# An antibody Fv against an AcrR-type regulator from Bifidobacterium

The target was an AcrR-type transcriptional regulator from Bifidobacterium, or possibly one domain of it. Its site was a largely helical surface mixing hydrophobic and charged side chains.

Target sequence: MPRERTDNARTRFTRHVLQDTVIKLLQTQPLQSISVKEVCQRAGINRSTFYSYYDNIQDLVADIENETLTWLDHAIATAFKTTLRADLEPVITSICQYAADNKDRVRILLSLKTDPQFQRRLISIILDYSNWQSRAQSDGADPTLANMRLLFCITGGLGLVQSWVDDGFSATPEAIAHVIYTQSLPPVLHAMAQSSAEPHGEASPRERDRHAR

Starting heavy and light chains: VH: DVQLQESGPSLVKPSQTLSLTCSVTGDSVTNLDLSWIRKFPGNRLEYMGYVYLNGYKLYNPSLKSRISITRDTSKNQYYLDLNSVTTEDTATYYCANELFDYWGQGTLVTVSA VL: DIVLTQSPATLSVTPGNSVSLSCRASQSLGYSLHWYQQKSHESPRLLIKAASLKGSGIPSRFSGSGSGTDFTLSINSVETEDFGMYFCQQNLHSQVTFGGGTKLEIK

Predicted structure:
Amino acid sequence: MPRERTDNARTRFTRHVLQDTVIKLLQTQPLQSISVKEVCQRAGINRSTFYSYYDNIQDLVADIENETLTWLDHAIATAFKTTLRADLEPVITSICQYAADNKDRVRILLSLKTDPQFQRRLISIILDYSNWQSRAQSDGADPTLANMRLLFCITGGLGLVQSWVDDGFSATPEAIAHVIYTQSLPPVLHAMAQSSAEPHGEASPRERDRHAR
Amino acid sequence: DVQLQESGPSLVKPSQTLSLTCSVTGDSVTNLDLSWIRKFPGNRLEYMGYVYLNGYKLYNPSLKSRISITRDTSKNQYYLDLNSVTTEDTATYYCANELFDYWGQGTLVTVSA
Amino acid sequence: DIVLTQSPATLSVTPGNSVSLSCRASQSLGYSLHWYQQKSHESPRLLIKAASLKGSGIPSRFSGSGSGTDFTLSINSVETEDFGMYFCQQNLHSQVTFGGGTKLEIK
């Protein structure tokens, strides 16, 4: 069967409809209880069409996961190429904004009941990029300890995003990203940002708000 | 569009220094960390090293005493120097970015008396 | 150094058949294993990133799987342009390493 005629508008629409359908079903039932028949009935797509794209429901969910991780990888790679020496807070903000714009998908994918390997894959992607950034800023410090610190920050940030998802996205994406970013700064860099900012640079939003109280 | 192109001598005598240039177009070397990789006869790939934007250098330990990677921002180029070469350094040499999604075309260097 | 062992060294296949290429790591990589294709007289090309994410413009017949120490590149219905060298690569730590490669050739 043709694997992919598959980046034309017809195939993207069909995949989108199937993906949205299974995300909706996963809100109320476990992956193991979802049948191809049920997905096809709700999507208005016959089974032969489903099987032209996917072997089973797990394959459909894997496609959703891969699309999400591909987006994440692209967002980080683009920022890495254009802002390598710059503040990574805008990158984290765009990731948080994606979560806010894709609430149902993100809720399902971050659920350990759906696929616990998704979070490990996500952490691996972020860790790969963060290692490059950390080494560029670490001045050759112990790579093992630097890697442990990065993993702590990545898992902590993911935990904050999970809590934010669970509370219904109550904070703004910018607020979540700001917390993740500031808690991920190396101790020396964080201390310098708090205490030694130039008067021009001291106008950062978080320092200005503190003085205005 | 980032493009990378290696250049340098195709033949180097044993004990000499191999000097190669990687020319970058479509972006600035102030925005890229560049790696050097070589492919031996027999198709084995070996990572050689790179230079961070802050000047810190990360070299393969097997090459540490012989290798130098530098850059020139005014010419938008990276350089590889490999000292004291032997016939075992015969390889095709590539430059690539740190994400390994941009590669040069490669340049074959033969080390022979 | 993290050693990547690829097998088989050479794989002969008739176009239209499916194949799997193996990469085994000496230490756990989580999902941080990448696959490259190098055709004759070409530079390496990223195929698969982070064990299973296809690179830009990579045909759907290519897929990656695995985690930890065991990784697989699968090619469904091999096409004539697929023949060449395939390398796995890791850069999780400061010591970037490549596998020894698998040559995919026509049977």
């Amino acid at each position: 069967m043709p694997r992919e005629r598959t980046d034309n508008a017809r195939t993207r629409f069909t995949r989108h409809v199937l993906q949205d359908t299974v995300i909706k079903l996963l809100q109320t039932q476990p992956l193991q209880s979802i049948s191809v028949k049920e997905v096809c009935q709700r999507a208005g797509i016959n089974r032969s069409t489903f099987y032209s794209y996917y072997d089973n429901i797990q394959d459909l969910v894997a496609d959703i996961e891969n699309e999400t991780l591909t987006w994440l990888d692209h967002a980080i790679a683009t920022a890495f190429k254009t802002t390598l020496r710059a503040d990574l807070e805008p990158v984290i903000t765009s990731i948080c904004q994606y979560a806010a714009d894709n609430k149902d998908r993100v809720r399902i994918l971050l659920s350990l009941k759906t696929d616990p390997q998704f979070q490990r894959r996500l952490i691996s992607i972020i860790l790969d990029y963060s290692n490059w950034q950390s080494r560029a800023q670490s001045d050759g410090a112990d790579p093992t300890l630097a890697n442990m610190r990065l993993l702590f920050c990545i898992t902590g940030g993911l935990g904050l995003v999970q809590s934010w998802v669970d509370d219904g996205f109550s904070a703004t994406p910018e607020a979540i990203a700001h917390v993740i970013y500031t808690q991920s700064l190396p101790p020396v860099l964080h201390a310098m940002a708090q205490s030694s900012a130039e008067p021009h640079g001291e106008a950062s939003p978080r320092e200005r708000d503190r003085h205005a109280r | 569009d980032v493009q990378l192109q290696e250049s340098g001598p195709s033949l180097v005598k044993p004990s000499q220094t191999l000097s190669l240039t990687c020319s970058v177009t479509g972006d600035s070397v102030t925005n890229l960390d560049l790696s050097w990789i070589r492919k031996f006869p027999g198709n084995r790939l070996e990572y050689m090293g790179y230079v961070y934007l802050n000047g810190y250098k990360l070299y393969n330990p097997s090459l540490k005493s012989r290798i130098s990677i530098t850059r020139d921002t005014s010419k938008n180029q990276y350089y590889l120097d490999l000292n004291s070469v032997t016939t075992e350094d015969t390889a095709t040499y590539y430059c690539a970015n740190e994400l390994f999604d941009y590669w040069g075309q490669g340049t074959l260097v033969t080390v022979s008396a | 150094d993290i050693v990547l062992t690829q097998s088989p060294a050479t794989l002969s296949v008739t176009p239209g058949n499916s194949v799997s290429l193996s990469c085994r790591a000496s230490q756990s990589l989580g999902y941080s294993l990448h696959w490259y294709q190098q055709k004759s007289h070409e530079s390496p090309r990223l195929l698969i990133k982070a064990a299973s994410l296809k690179g830009s413009g990579i045909p759907s017949r290519f897929s990656g799987s695995g985690s930890g120490t065991d990784f697989t590149l699968s090619i469904n219905s091999v096409e004539t342009e697929d023949f060449g060298m395939y390398f796995c690569q890791q850069n999780l730590h400061s010591q970037v390493t490549f596998g020894g490669g698998t040559k995919l050739e026509i049977k």

Numbering runs sequentially along each chain, rather than by an antibody scheme. All structures and binding changes came from a computational model of the interface, and none was measured. Each variant was built on the best design so far, called the working design, and compared with it.

## Heavy-chain CDR3 and the Trp132 patch

According to the structural model, heavy-chain E98I greatly increased binding to the target. Glu98, in CDR3, had lain against the target's Phe80 and Trp132, whereas isoleucine packed against Leu84 and Trp132. These nonpolar surroundings probably suited a hydrocarbon side chain better than a carboxylate, which is costly to shield from water. The pose shifted, breaking the salt bridge from heavy-chain Asp101 to target Lys81. This variant became the working design.

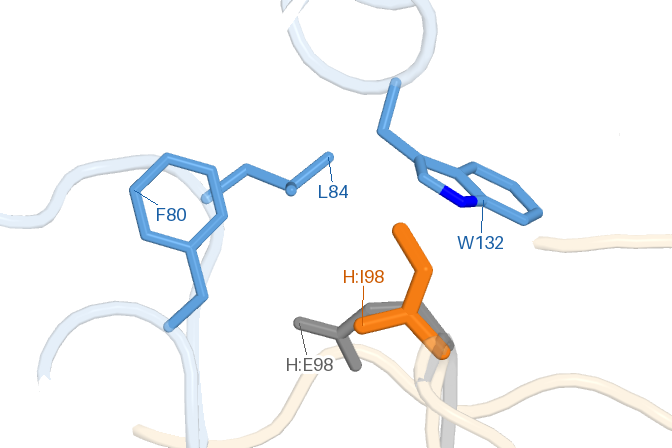
Heavy-chain E98I near target Phe80, Leu84 and Trp132, with the old side chain gray, the new one orange and target residues blue. Only one of the repeated predictions is pictured each time, with dashes for its possible hydrogen bonds; some don't hold up in repeat predictions, and the text doesn't count them.

Heavy-chain I98M and L99F with light-chain Y31E were, in predicted binding, a large step backward. Ile98 had touched the target's Leu84 and Trp132, and Leu99 its Tyr129. Tyr31, in light-chain CDR1, had hydrogen-bonded to target Gln117 and rested on Arg120 and Arg121. Glutamate might seem a natural partner for arginines, but it lacks a ring to lie along them. The model could not place this variant reliably, and no single mutation could be blamed.

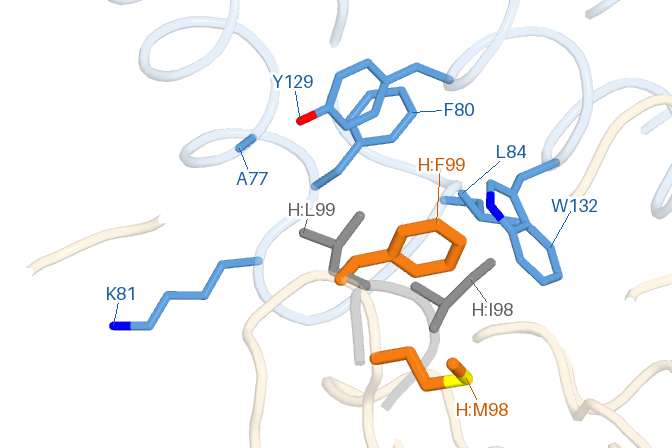
Heavy-chain I98M and L99F laid onto the earlier pose, near target Phe80, Leu84, Tyr129 and Trp132.

## Around target Arg85, Asp73 and Arg121

The variant with heavy-chain L53R and light-chain K49N was predicted to be a much weaker binder than the working design. Leu53, in heavy-chain CDR2, had packed against target Arg85, so arginine may have brought like charges together. Framework Lys49 had formed a salt bridge with target Asp73 and a hydrogen bond with Tyr129, and the shorter, neutral asparagine cannot supply that charge. Either mutation could have been responsible, and no dependable pose emerged.

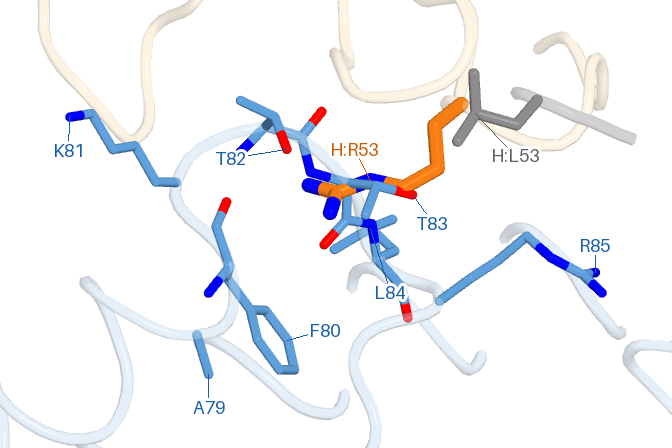
Heavy-chain L53R laid onto the earlier pose, beside the target stretch from Ala79 to Arg85.

Heavy-chain L53Y and L58Y with light-chain Y31F were expected to leave the antibody better able to bind. Tyr53 stayed against target Arg85, while Tyr58, also in CDR2, had no lasting contact where leucine had touched Arg135. Phe31 gave up the hydrogen bond to target Gln117 but packed against it, Arg120 and Arg121, keeping a backbone bond to Ser124. Aromatic rings can stack well on arginines, which may explain the gain, although the pose moved and no mutation was tested alone. All three were carried forward.

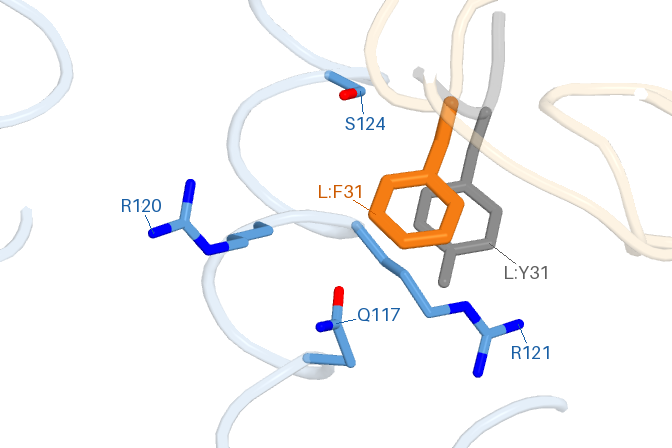
Light-chain Y31F with target Gln117, Arg120, Arg121 and Ser124.

## The CDR2 loops and their neighbors

In the model, heavy-chain N54D with L99F left binding essentially unaffected. Position 54 had no stable target contact as either residue. Phe99 reached the target's Phe80 and Trp132 as well as Tyr129, which leucine had already touched. The pose shifted, however, and light-chain Asn91 and Leu92 lost backbone hydrogen bonds to target Arg135 and Asn131, perhaps offsetting the extra packing. Neither mutation was kept.

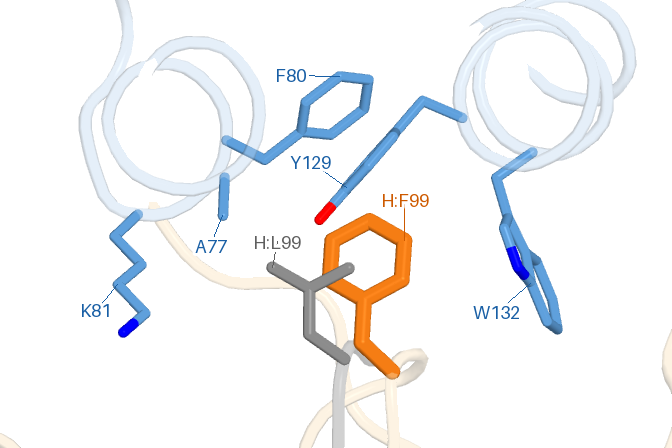
Heavy-chain L99F among target Ala77, Phe80, Lys81, Tyr129 and Trp132.

Heavy-chain Y56Q with light-chain L53S was a major setback in computed binding. Tyr56 had rested on target Ala136, which glutamine only grazed. Light-chain Leu53 had packed against the target's Leu69 and Ile125, whereas serine scarcely reached Leu69. Both CDR2 mutations thus exchanged nonpolar packing for a polar side chain, and this variant could not apportion the loss between them.

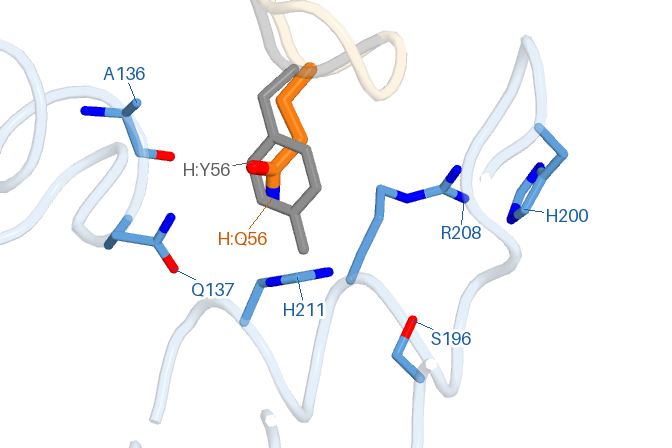
Heavy-chain Y56Q near target Ala136 and Gln137.

The variant combining heavy-chain G55P and I98F was modelled as neither stronger nor weaker than the working design. Position 55, in CDR2, stayed clear of the target. Phe98 added target Phe80 to the Trp132 contact that isoleucine had made, so the patch appeared to accept a larger hydrophobic group. As the pose adjusted, some contacts formed and others broke, including the hydrogen bond from light-chain Ser32 to target Asp128. Ile98 was retained.

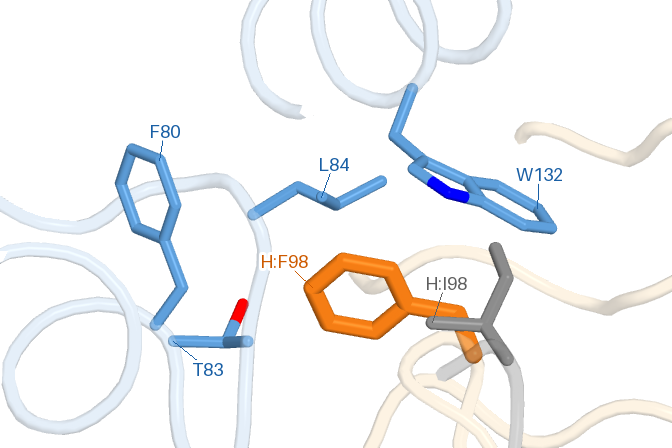
Heavy-chain I98F with target Phe80, Thr83, Leu84 and Trp132.

Heavy-chain L32F was predicted to leave the antibody about as able to bind as before. Leucine at this CDR1 position had no consistent target contact, and phenylalanine merely brushed Arg85, presumably too lightly to matter. The working design was unchanged.

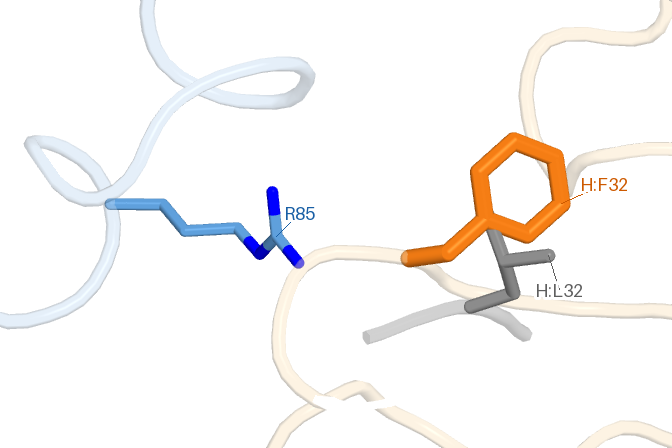
Heavy-chain L32F beside target Arg85.

According to the model, light-chain L53D sharply decreased binding. The leucine had covered the target's Leu69 and Ile125, and with aspartate no credible pose was found. A carboxylate probably fitted poorly on this hydrophobic spot, with target Asp73 also nearby. Since this mutation stood alone, it suggested that L53S had contributed to the earlier loss.

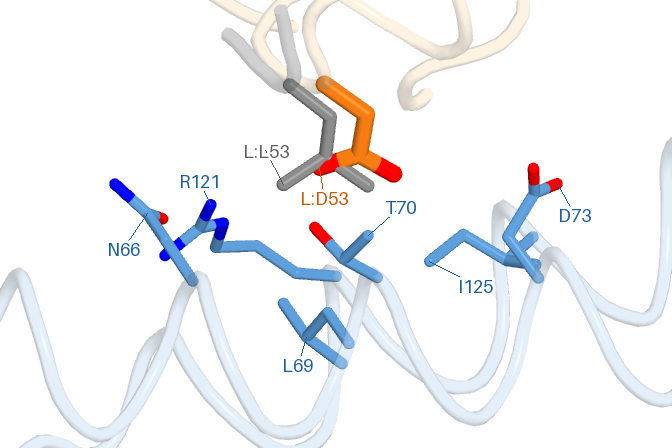
Light-chain L53D laid onto the earlier pose, near target Leu69, Asp73 and Ile125.

Heavy-chain Y53H and N54S with light-chain S32A fell far behind the working design in predicted binding. His53 lost tyrosine's packing on target Arg85 and only skimmed Leu84 and Gln133, while position 54 remained out of contact. Ala32, in CDR1, lacked the hydroxyl that had bonded to target Asp128. In the altered pose, heavy-chain Phe100 gained packing but Ile98 left target Trp132. Any of these losses might have contributed.

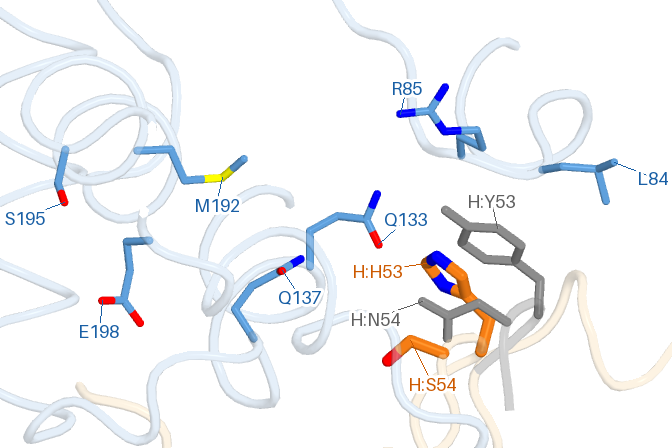
Heavy-chain Y53H and N54S near target Leu84, Arg85, Gln133 and Gln137.

The variant carrying heavy-chain L32F and Y56S was computed to be a stronger binder than the working design. Phe32 again only brushed target Arg85, and Ser56 kept tyrosine's contact with Ala136. The pose shifted so that heavy-chain Tyr50 hydrogen-bonded to the backbone of target Trp132, and heavy-chain Tyr52 traded Leu84 for Phe80 and Gln133. Light-chain Ser32 lost its bond to target Asp128.

Because L32F alone had been neutral, the gain pointed to Y56S, by itself or together with Phe32. A small side chain may have let CDR2 settle more favorably. Both mutations entered the working design.

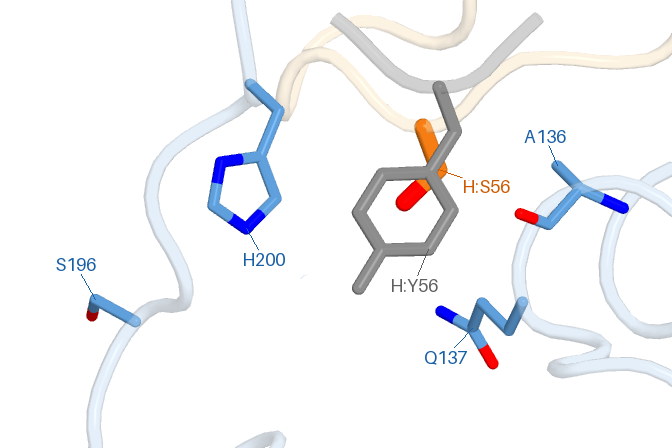
Heavy-chain Y56S near target Ala136 and Gln137.

Light-chain L53V was expected to leave the antibody less able to bind. Leucine now packed against the target's Asn66 and Leu69, whereas valine touched Leu69 and Thr70. The pose changed, and heavy-chain CDR1 slid from target Arg85 toward Thr82, giving up the salt bridge made by its Asp33. Taken with the serine and aspartate variants, this suggested that the position needed leucine's reach and shape as well as its hydrophobicity. Leu53 stayed.

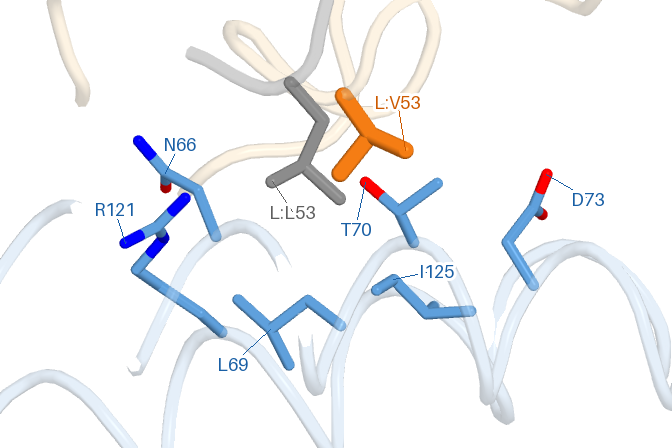
Light-chain L53V with target Asn66, Leu69, Thr70 and Ile125.

## Light-chain CDR3 and the Arg135 edge

In the model, heavy-chain Y50A with light-chain S52L and H93L left binding about the same. Ala50 lost tyrosine's packing on the target's Trp132, Arg135 and Ala136, along with its hydrogen bonds to the target backbone. Leu52, in CDR2, replaced a hydrogen bond to target Arg121 with packing. Leu93 lay against target Pro143 and Asn147, where histidine had bonded through its backbone to Arg135. New contacts in the shifted pose may have balanced the losses, but none of the mutations was adopted.

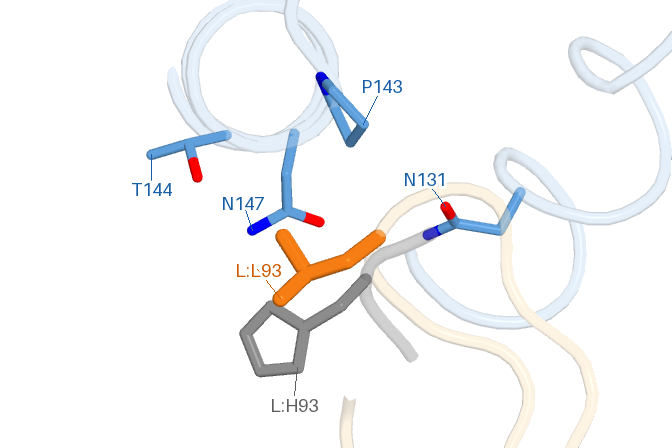
Light-chain H93L near target Asn131, Pro143, Thr144 and Asn147.

Heavy-chain D33N with light-chain H93G was neither a gain nor a loss in predicted binding. Asn33 gave up the salt bridge to target Arg85 and made only glancing contact with Phe80. Gly93 preserved the bond to target Arg135, which came from the backbone and needed no side chain. The salt bridge was apparently dispensable here, or was offset by new contacts as the pose moved. The pair was set aside.

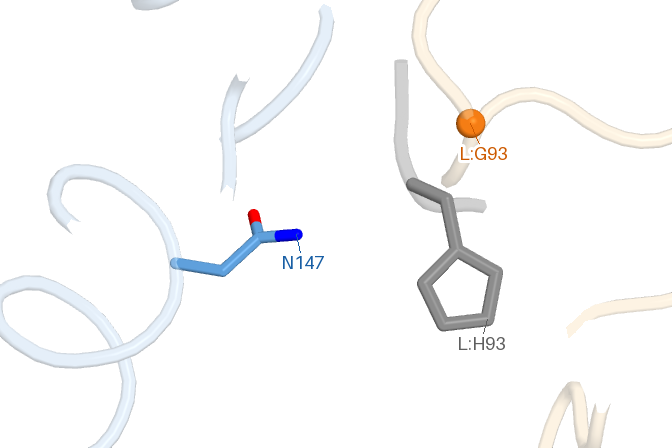
Light-chain H93G near target Asn147.

The light-chain S94N variant was modelled as binding no more strongly or weakly than the working design. Asparagine kept serine's contact with target Pro143 but lost the backbone hydrogen bond to Arg135. That bond may have mattered little because neighboring CDR3 residues also engaged the arginine. Ser94 was retained.

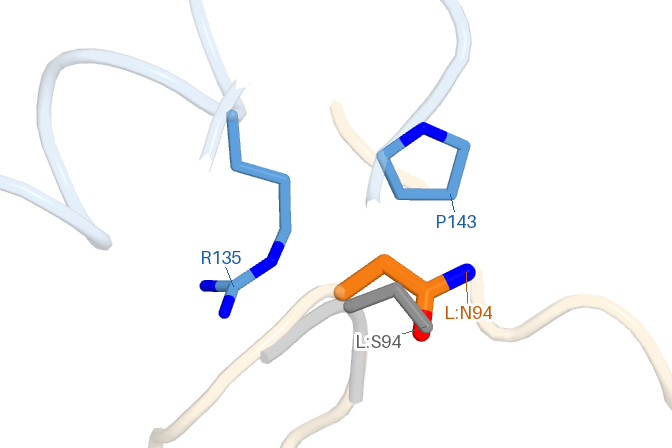
Light-chain S94N with target Arg135 and Pro143.

## The complete interface

The best design carried heavy-chain L32F, L53Y, Y56S, L58Y and E98I with light-chain Y31F. It had a confidently modelled interface and was predicted to bind far better than the starting antibody.

Final sequences: VH: DVQLQESGPSLVKPSQTLSLTCSVTGDSVTNFDLSWIRKFPGNRLEYMGYVYYNGSKYYNPSLKSRISITRDTSKNQYYLDLNSVTTEDTATYYCANILFDYWGQGTLVTVSA VL: DIVLTQSPATLSVTPGNSVSLSCRASQSLGFSLHWYQQKSHESPRLLIKAASLKGSGIPSRFSGSGSGTDFTLSINSVETEDFGMYFCQQNLHSQVTFGGGTKLEIK

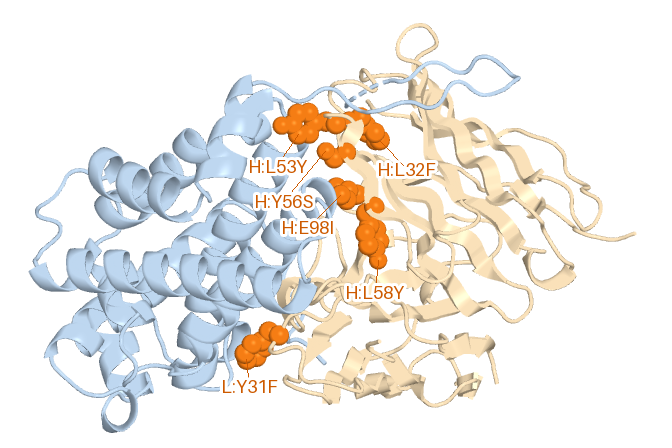
The final complex, with the target pale blue, the antibody pale orange and side chains that differ from the start as orange spheres.

The predictions favored two hydrophobic anchors, each supported by a single mutation. Heavy-chain position 98 preferred isoleucine to glutamate against target Trp132, and phenylalanine appeared acceptable. Light-chain position 53 preferred leucine against target Leu69, with valine worse and aspartate much worse.

Evidence from combined mutations was less direct. It favored aromatic rings at heavy-chain 53 and light-chain 31, against target Arg85 and the Arg120 and Arg121 pair, and a small serine at heavy-chain 56 by Ala136. It also supported keeping light-chain Lys49 opposite target Asp73. Light-chain CDR3 held target Arg135 largely through its backbone and tolerated the side chains tried at 93 and 94.

The predictions argued against putting charge on either anchor, shortening light-chain Leu53 and, more tentatively, facing target Arg85 with another arginine. Extra aromatic bulk in heavy-chain CDR3 brought no net predicted benefit in variants that also lost light-chain hydrogen bonds.